# Sequence changes in an antibody Fv against a Bacillota N-acetyltransferase

The target is an N-acetyltransferase from Bacillota: MIIINMPLKREYIRELLDQKTYEGIAYRFVKQESMKMYFEASEESERAASVAKAVIKKSELGPALFFMVEYVR

The starting Fv, with heavy and light chains each numbered sequentially: VH: QVQLVQSGAEVKKPGASVKVSCKASGYTSTDYVIHWVRQAPGQGLEWMGYIDFEYGRTNYHQNFKDRVTMTRDTSISTAYMELSRLRSDDTAVYYCARNEQNTYPNGESFPWGQGTTVTVSS VL: DIVMSQSPSSLSASVGDRVTITCKSSQSLYFEAADKSVLAWYQQKPGKSPKLLIYWASTRASGVPDRFSGSGSGTDFTLTISSLQPEDFATYYCQQLLDLLTFGQGTKLEIK

Backbone model:
Amino acid sequence: MIIINMPLKREYIRELLDQKTYEGIAYRFVKQESMKMYFEASEESERAASVAKAVIKKSELGPALFFMVEYVR
Amino acid sequence: QVQLVQSGAEVKKPGASVKVSCKASGYTSTDYVIHWVRQAPGQGLEWMGYIDFEYGRTNYHQNFKDRVTMTRDTSISTAYMELSRLRSDDTAVYYCARNEQNTYPNGESFPWGQGTTVTVSS
Amino acid sequence: DIVMSQSPSSLSASVGDRVTITCKSSQSLYFEAADKSVLAWYQQKPGKSPKLLIYWASTRASGVPDRFSGSGSGTDFTLTISSLQPEDFATYYCQQLLDLLTFGQGTKLEIK
């Protein structure tokens, strides 16, 4: 499970990642609990968290947003 | 320790351009954002925009969008801010400041450059 | 954009006084994963770049004297100097880090 702790712009992040594939990893939005956005990844690993983080940072709004990405086994 | 060292003071005429550099030292990665902030004499801090150092993506404040260009050279860990069509009210101290979005900041991880004084006069 | 509103704009006080500066944000700065608010306080003396005093709303930066304390959460924050010293003459800014880099208007503190 990939958890994105996202205080702001959560809809933007969902549109960026949900049902998208990046570096061979497919992401699916599962649920949001407050600031926590839960995603499944086709590869459940620390690499999946790192790829998601990089995608957000490369995006239009991501460079200025405060967020954290976790992989939870 | 992380330090940001800026280029020296500049005196410019109205209509000219100025390019300020900001060199980062003590970093082992490019995973950060450089903000540019200016301060006119006796005034508060005015955010101008940022550049994401790793990917080069920029975001400019509306007041500067058509006159500012921010670039970086990752090979020498240096960010640049260029402001064109200078006016006398662009006279200010220009600062760069580092922000790490993906690392929890500590008291030492948000450095500011020493400032670059730009004077615009005829 | 997150707007930071700071008050007062200036104040004058004597050595030894307790002073309080307030800051309000237009949106909550709370970060649930850390259970803290993403709010910093800076001190700026004439001719110098801003110096970090407080981060995470209430954590003193390294080397900052105990007389400086920060409090508050969400949208309302306070910087307190418990016993004002002559070297505390400066302008103080609050700053948010949640989105972009925006500052309060500043509070100029003058020592009587």

Every structure and outcome here is inferred from computed predictions, not measured.

## Design 1: heavy N102->S

Heavy N102, in CDR-H3, rests against target K57 and F67. Is the serine variant predicted to be a stronger binder?

Result: No, it is predicted to bind about as well, and the starting design stays. Serine only grazes target K53, and heavy Q101 leaves target A64, so the lost contacts seem dispensable here.

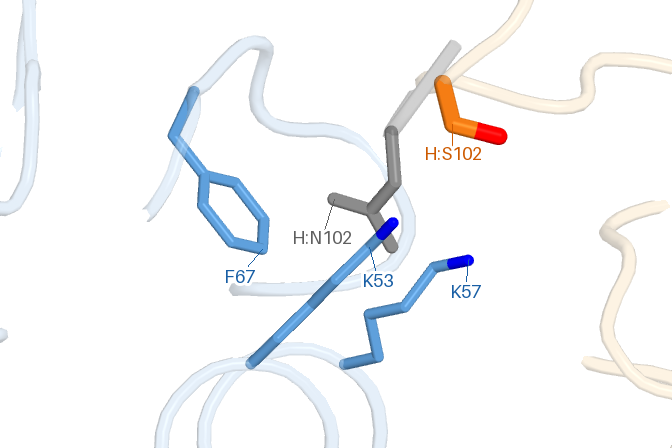
Heavy N102->S with target K53, K57 and F67 (old side chain gray, new orange, target blue). Only one of the repeated predictions is pictured each time, with dashes for its possible hydrogen bonds; the text counts only contacts that most of the models share.

## Design 2: light V38->W

Light V38, in CDR-L1, touches target F66. Does tryptophan bring stronger predicted binding than the best design so far?

Result: No, predicted binding weakens sharply. The variant cannot be placed reliably, so crowding by the large ring is only a guess.

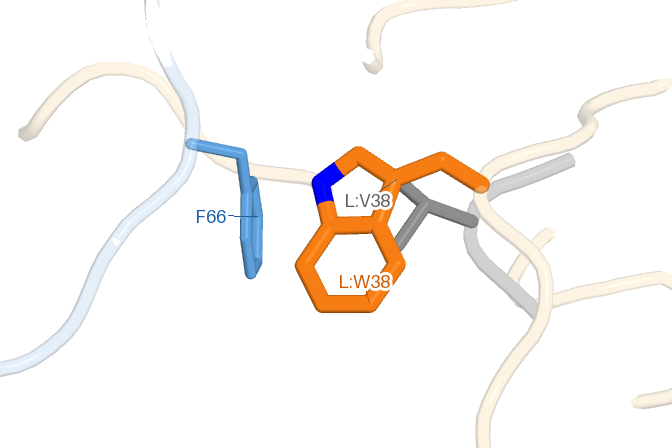
Light V38->W, laid onto the earlier design's pose, with target F66.

## Design 3: light A33->W

Light A33, in CDR-L1, meets target N5. Where does the tryptophan variant land relative to the best design so far?

Result: Above it in the predictions, and the change is kept. Tryptophan holds target N5 and reaches M68, while light F31 gains target F67. The ring probably covers strand surface that alanine cannot reach.

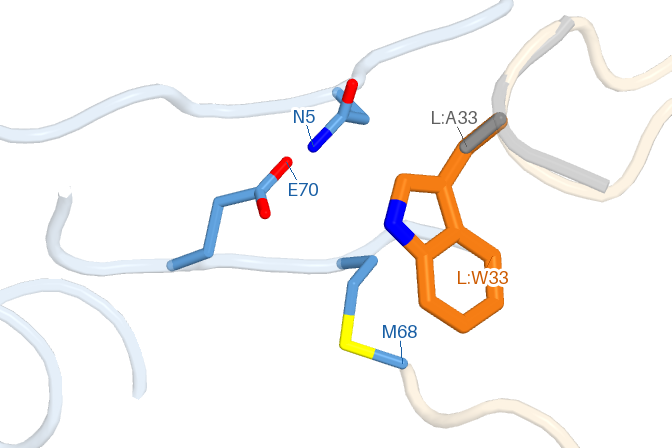
Light A33->W with target N5, M68 and E70.

## Design 4: heavy Y55->P and light E32->N

Heavy Y55 (CDR-H2) lies against target K58. Light E32 (CDR-L1) hydrogen-bonds to target S34 and touches M35. Is this variant likely to gain or lose affinity?

Result: It is predicted to lose a great deal. Proline makes no lasting contact and asparagine keeps only target M35, though heavy E54 gains a backbone hydrogen bond with target K58. Either the missing ring or the lost bond could be responsible.

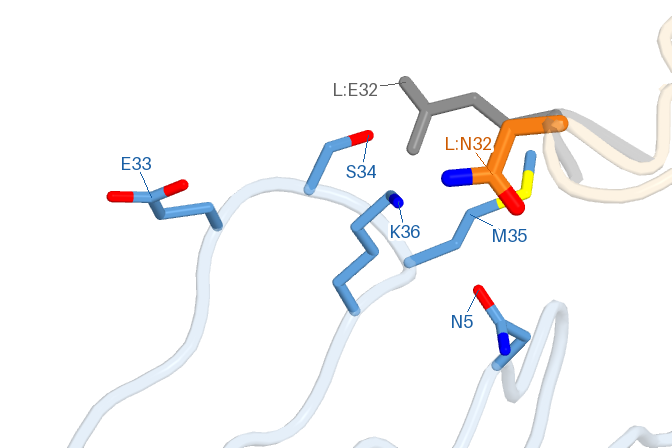
Light E32->N with target S34, M35 and their neighbours.

## Design 5: light V38->E

Light V38 offers target F66 a small nonpolar surface. Does glutamate make a better or a worse binder?

Result: A far worse one, by prediction. Glutamate still touches target F66, but light W56 no longer does. A charge is probably costly to bury beside this ring.

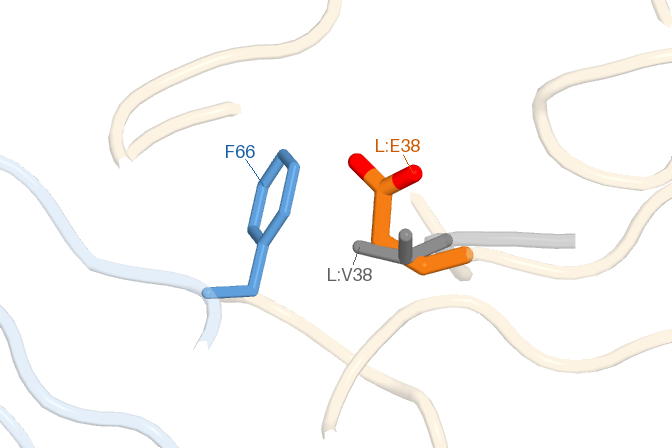
Light V38->E with target F66.

## Design 6: heavy Y50->R and light Y30->R

Heavy Y50 (CDR-H2) covers target P63 and A64, while light Y30 (CDR-L1) skims target P7 and M35. With both as arginine, does the variant bind more tightly than the best design so far?

Result: No, it is predicted to bind much less tightly. No dependable pose emerges, so contacts cannot explain the drop. Long, charged side chains may suit these nonpolar patches poorly.

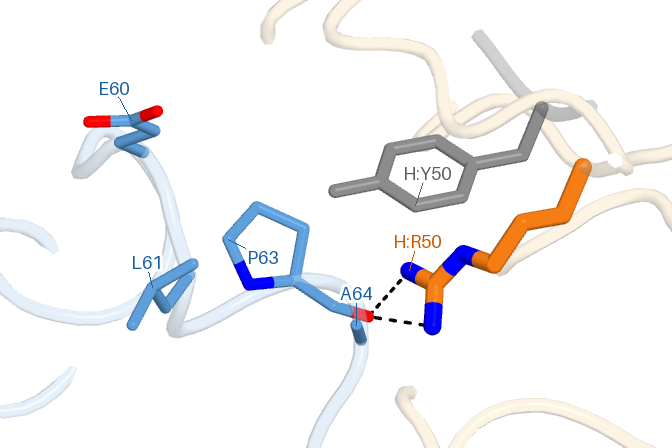
Heavy Y50->R with target E60, L61, P63 and A64.

## Design 7: heavy Y104->M and light D99->L

Heavy Y104 (CDR-H3) only brushes target F66 and M68. Light D99 (CDR-L3) touches target L65. Is this variant a stronger binder?

Result: Yes, it is predicted to be stronger, and both changes carry forward. Methionine settles against target F66, and leucine against target L8 and A64. Heavy Y50 and N102 gain hydrogen bonds to the target backbone, though heavy V33 leaves target P63. Better nonpolar packing is plausible, but neither change can be credited alone.

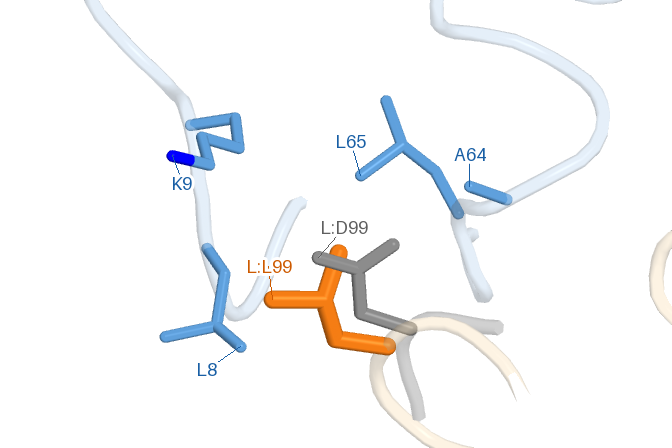
Light D99->L with target L8, K9, A64 and L65.

## Design 8: heavy Y55->W and light L98->V

Heavy Y55 touches target K58. Light L98 (CDR-L3) sits against target P7 and L8 and shares a backbone hydrogen bond with F66. Do these changes bring stronger binding?

Result: No, predicted binding falls far below the best design so far. Those contacts all persist and do not explain the loss. Tryptophan's bulk or valine's shorter reach might spoil the fit.

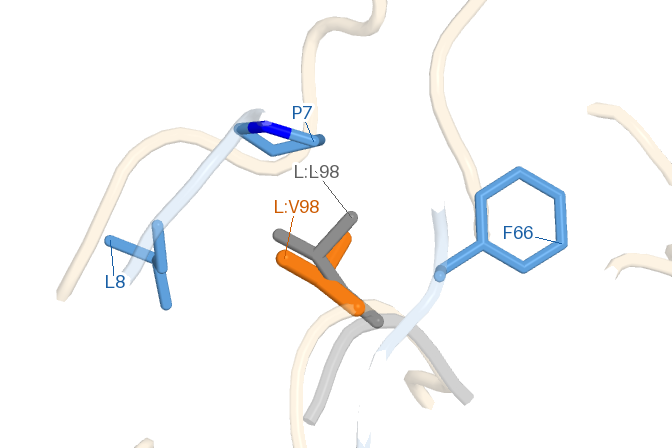
Light L98->V with target P7, L8 and F66.

## Design 9: heavy D52->I

Heavy D52, in CDR-H2, rests on target P63. Where does the isoleucine variant land relative to the best design so far?

Result: Below it in the predictions. Isoleucine keeps target P63, but heavy Y50 loses its hydrogen bond to target A64, and heavy R57 stops packing against target S59 and E60. The branched side chain may displace its neighbours.

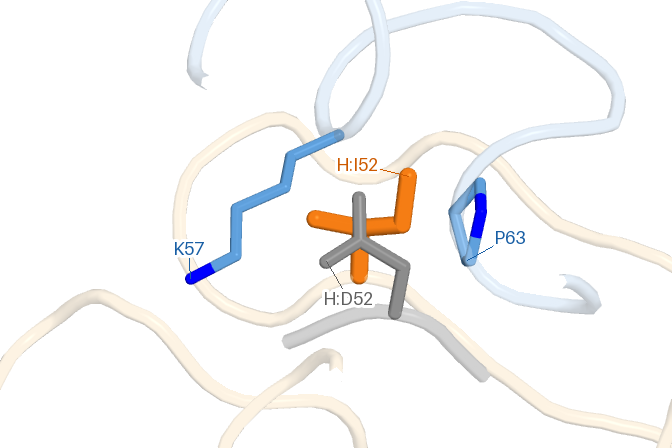
Heavy D52->I with target K57 and P63.

## Design 10: light F31->V

Light F31, in CDR-L1, spans target N5, P7, F66 and F67. Is the valine variant likely to gain or lose affinity?

Result: A large loss is predicted. Valine retains only target F66. Light W33 picks up target P7, F66 and F67, but apparently cannot replace the missing ring.

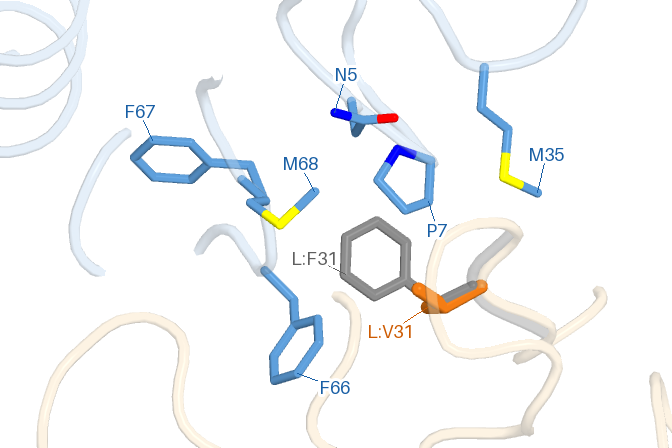
Light F31->V with target N5, P7, F66, F67 and nearby residues.

## Design 11: heavy Y50->N

Heavy Y50 lies over target P63 and A64 and hydrogen-bonds to the latter's backbone. Does asparagine make a better or a worse binder?

Result: A better one, by prediction, and the change is kept. Asparagine hydrogen-bonds to the backbone of target P63, a residue heavy R57 now touches. New salt bridges join heavy D31 to target K53 and heavy E54 to target K57. A small, neutral side chain may let the loops settle against this helix.

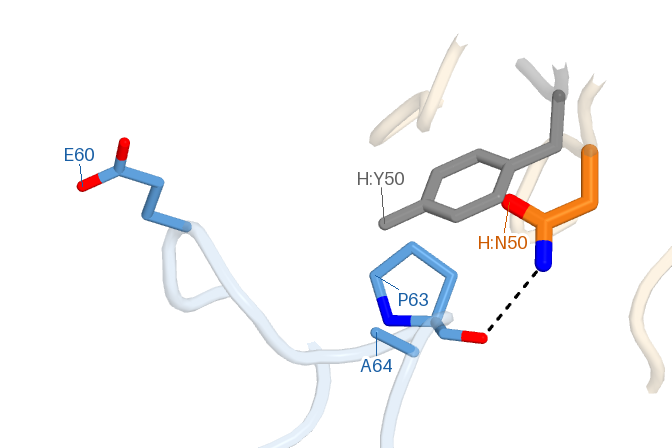
Heavy Y50->N with target E60, P63 and A64.

## Design 12: heavy N59->Y

Heavy N59, in CDR-H2, hardly reaches target E60, P63 and A64. Does the tyrosine variant bind more tightly than the best design so far?

Result: No, it is predicted to bind about as tightly, and is not kept. Tyrosine covers target P63 and A64, while heavy D52 trades target P63 for a salt bridge with K57. These shifts may cancel out.

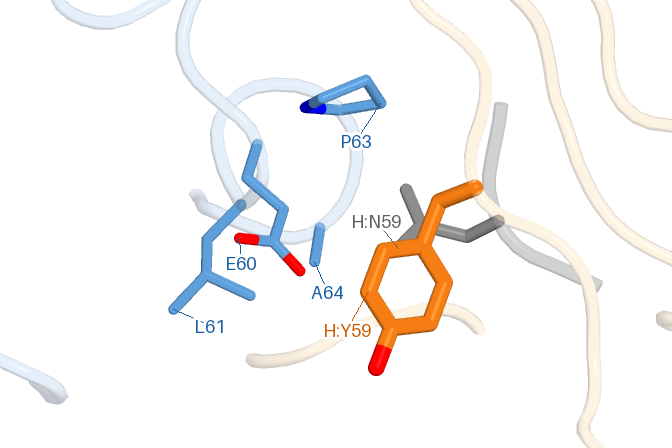
Heavy N59->Y with target E60, L61, P63 and A64.

## Design 13: light F31->M and light L98->V

Light F31 contacts target N5, P7, F66 and F67. Light L98 meets target P7, L8 and the F66 backbone. Is this variant a stronger binder?

Result: No, it is predicted to be far weaker. Valine preserves leucine's contacts, but methionine keeps only target P7 and F66. Light W33 shifts, losing a hydrogen bond to target E70, and light L97 leaves target F66. Losing the ring probably hurts, as in design 10, though valine may contribute.

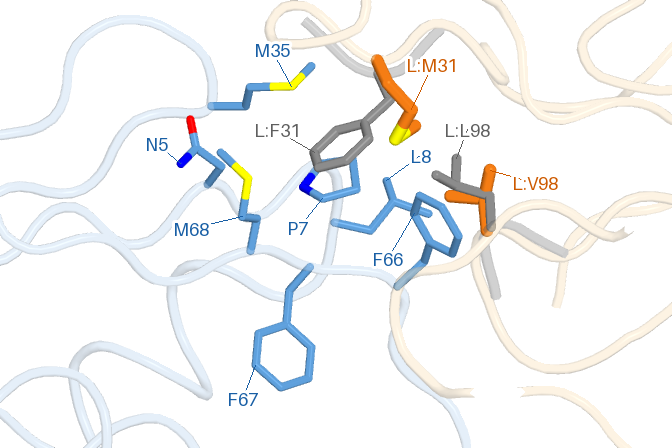
Light L98->V and F31->M with target N5, P7, L8, F66, F67 and nearby residues.

## Design 14: heavy N59->I and light V38->F

Heavy N59 grazes target E60, P63 and A64, and light V38 touches target F66. Do these changes bring stronger binding than the best design so far?

Result: No, predicted binding weakens greatly. Isoleucine meets target L61, P63 and A64, and phenylalanine keeps target F66. However, heavy N102 loses target F67 and light F31 loses target N5. Design 2 casts suspicion on bulk at light 38, but neither change is tested alone.

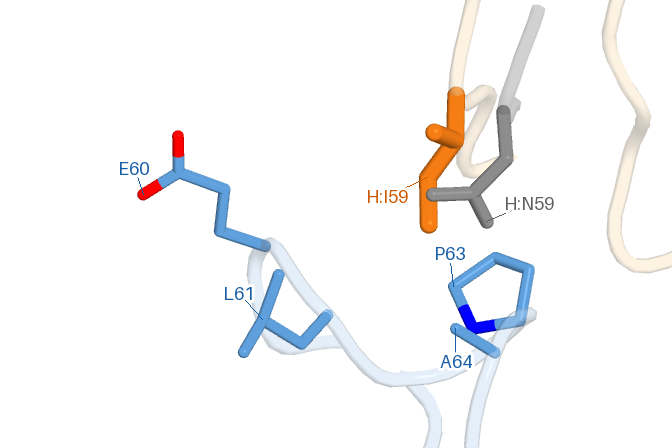
Heavy N59->I with target E60, L61, P63 and A64.

## Design 15: heavy Q101->S and light L99->D

Heavy Q101 (CDR-H3) touches target K57 and hydrogen-bonds to the G62 backbone. Light L99 contacts target L8, K9 and A64. Where does this variant land relative to the best design so far?

Result: Below it in the predictions. Serine keeps only target K57, aspartate keeps only target L8, and light L98 loses its backbone bond with target F66. Serine's short reach or a charge in a nonpolar patch could each be the cause.

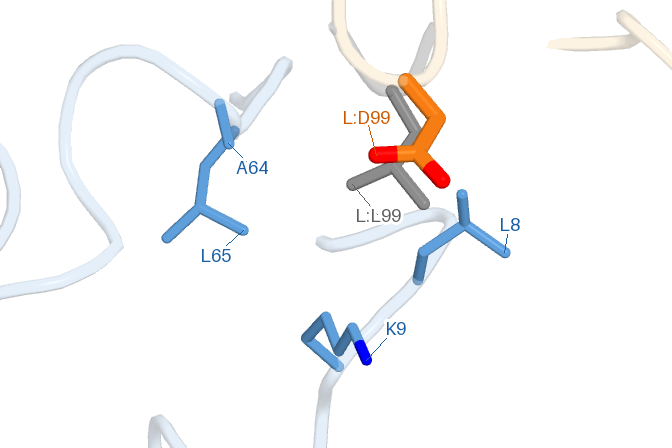
Light L99->D with target L8, K9, A64 and L65.

## Design 16: heavy N59->L

Heavy N59 sits at the fringe of target E60, P63 and A64. Is the leucine variant likely to gain or lose affinity?

Result: Likely neither; predicted affinity holds, and the change is not kept. Leucine contacts target L61, P63 and A64, while heavy D52 loses target P63. As with tyrosine, extra packing here seems to add little.

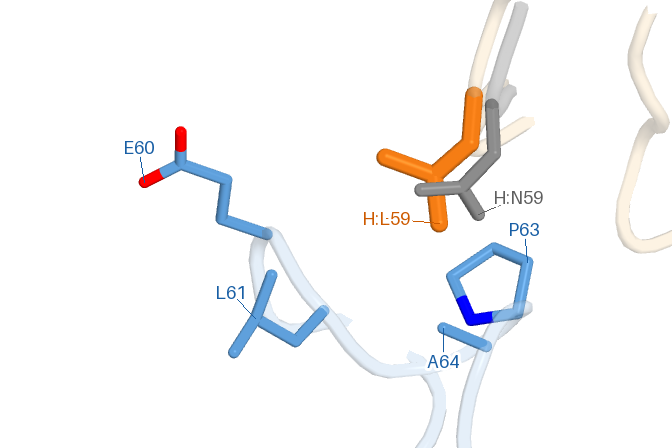
Heavy N59->L with target E60, L61, P63 and A64.

## What this target wants from a binder

The best design overall carries light A33->W and D99->L with heavy Y50->N and Y104->M, and is predicted to bind far better than the start: VH: QVQLVQSGAEVKKPGASVKVSCKASGYTSTDYVIHWVRQAPGQGLEWMGNIDFEYGRTNYHQNFKDRVTMTRDTSISTAYMELSRLRSDDTAVYYCARNEQNTMPNGESFPWGQGTTVTVSS VL: DIVMSQSPSSLSASVGDRVTITCKSSQSLYFEWADKSVLAWYQQKPGKSPKLLIYWASTRASGVPDRFSGSGSGTDFTLTISSLQPEDFATYYCQQLLLLLTFGQGTKLEIK

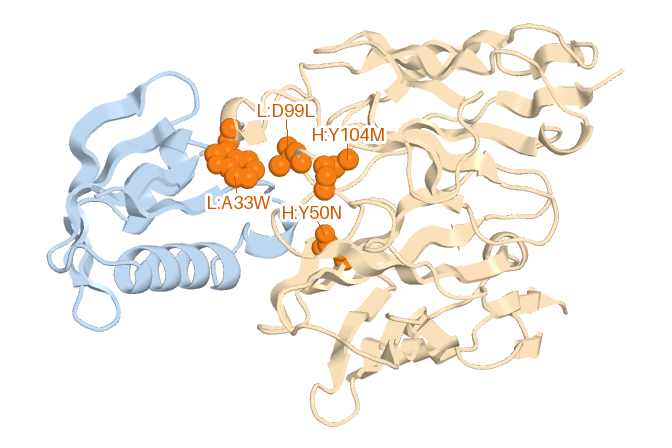
The final complex, target pale blue and binder pale orange, with side chains that differ from the start as orange spheres.

The predictions favor nonpolar cover over target P7, L8, F66 and M68: aromatic rings at light 31 and 33, and a compact valine at light 38 alongside light W56. The favored design also has leucines at light 98 and 99 and methionine at heavy 104, though these are tested only in paired changes. The backbones of light 98 and 100 hydrogen-bond to target F66 and A64.

From target K53 to P63, the predictions favor more polar partners. A small asparagine at heavy 50 joins heavy R57 and Q101 in bonding to the target backbone, acidic heavy D31 and E54 pair with target lysines, and heavy Y55 lies along target K57 and K58.

They argue against bulk or negative charge at light 38, removing the ring at light 31, and isoleucine at heavy 52. Added packing at heavy 59 brings no predicted benefit.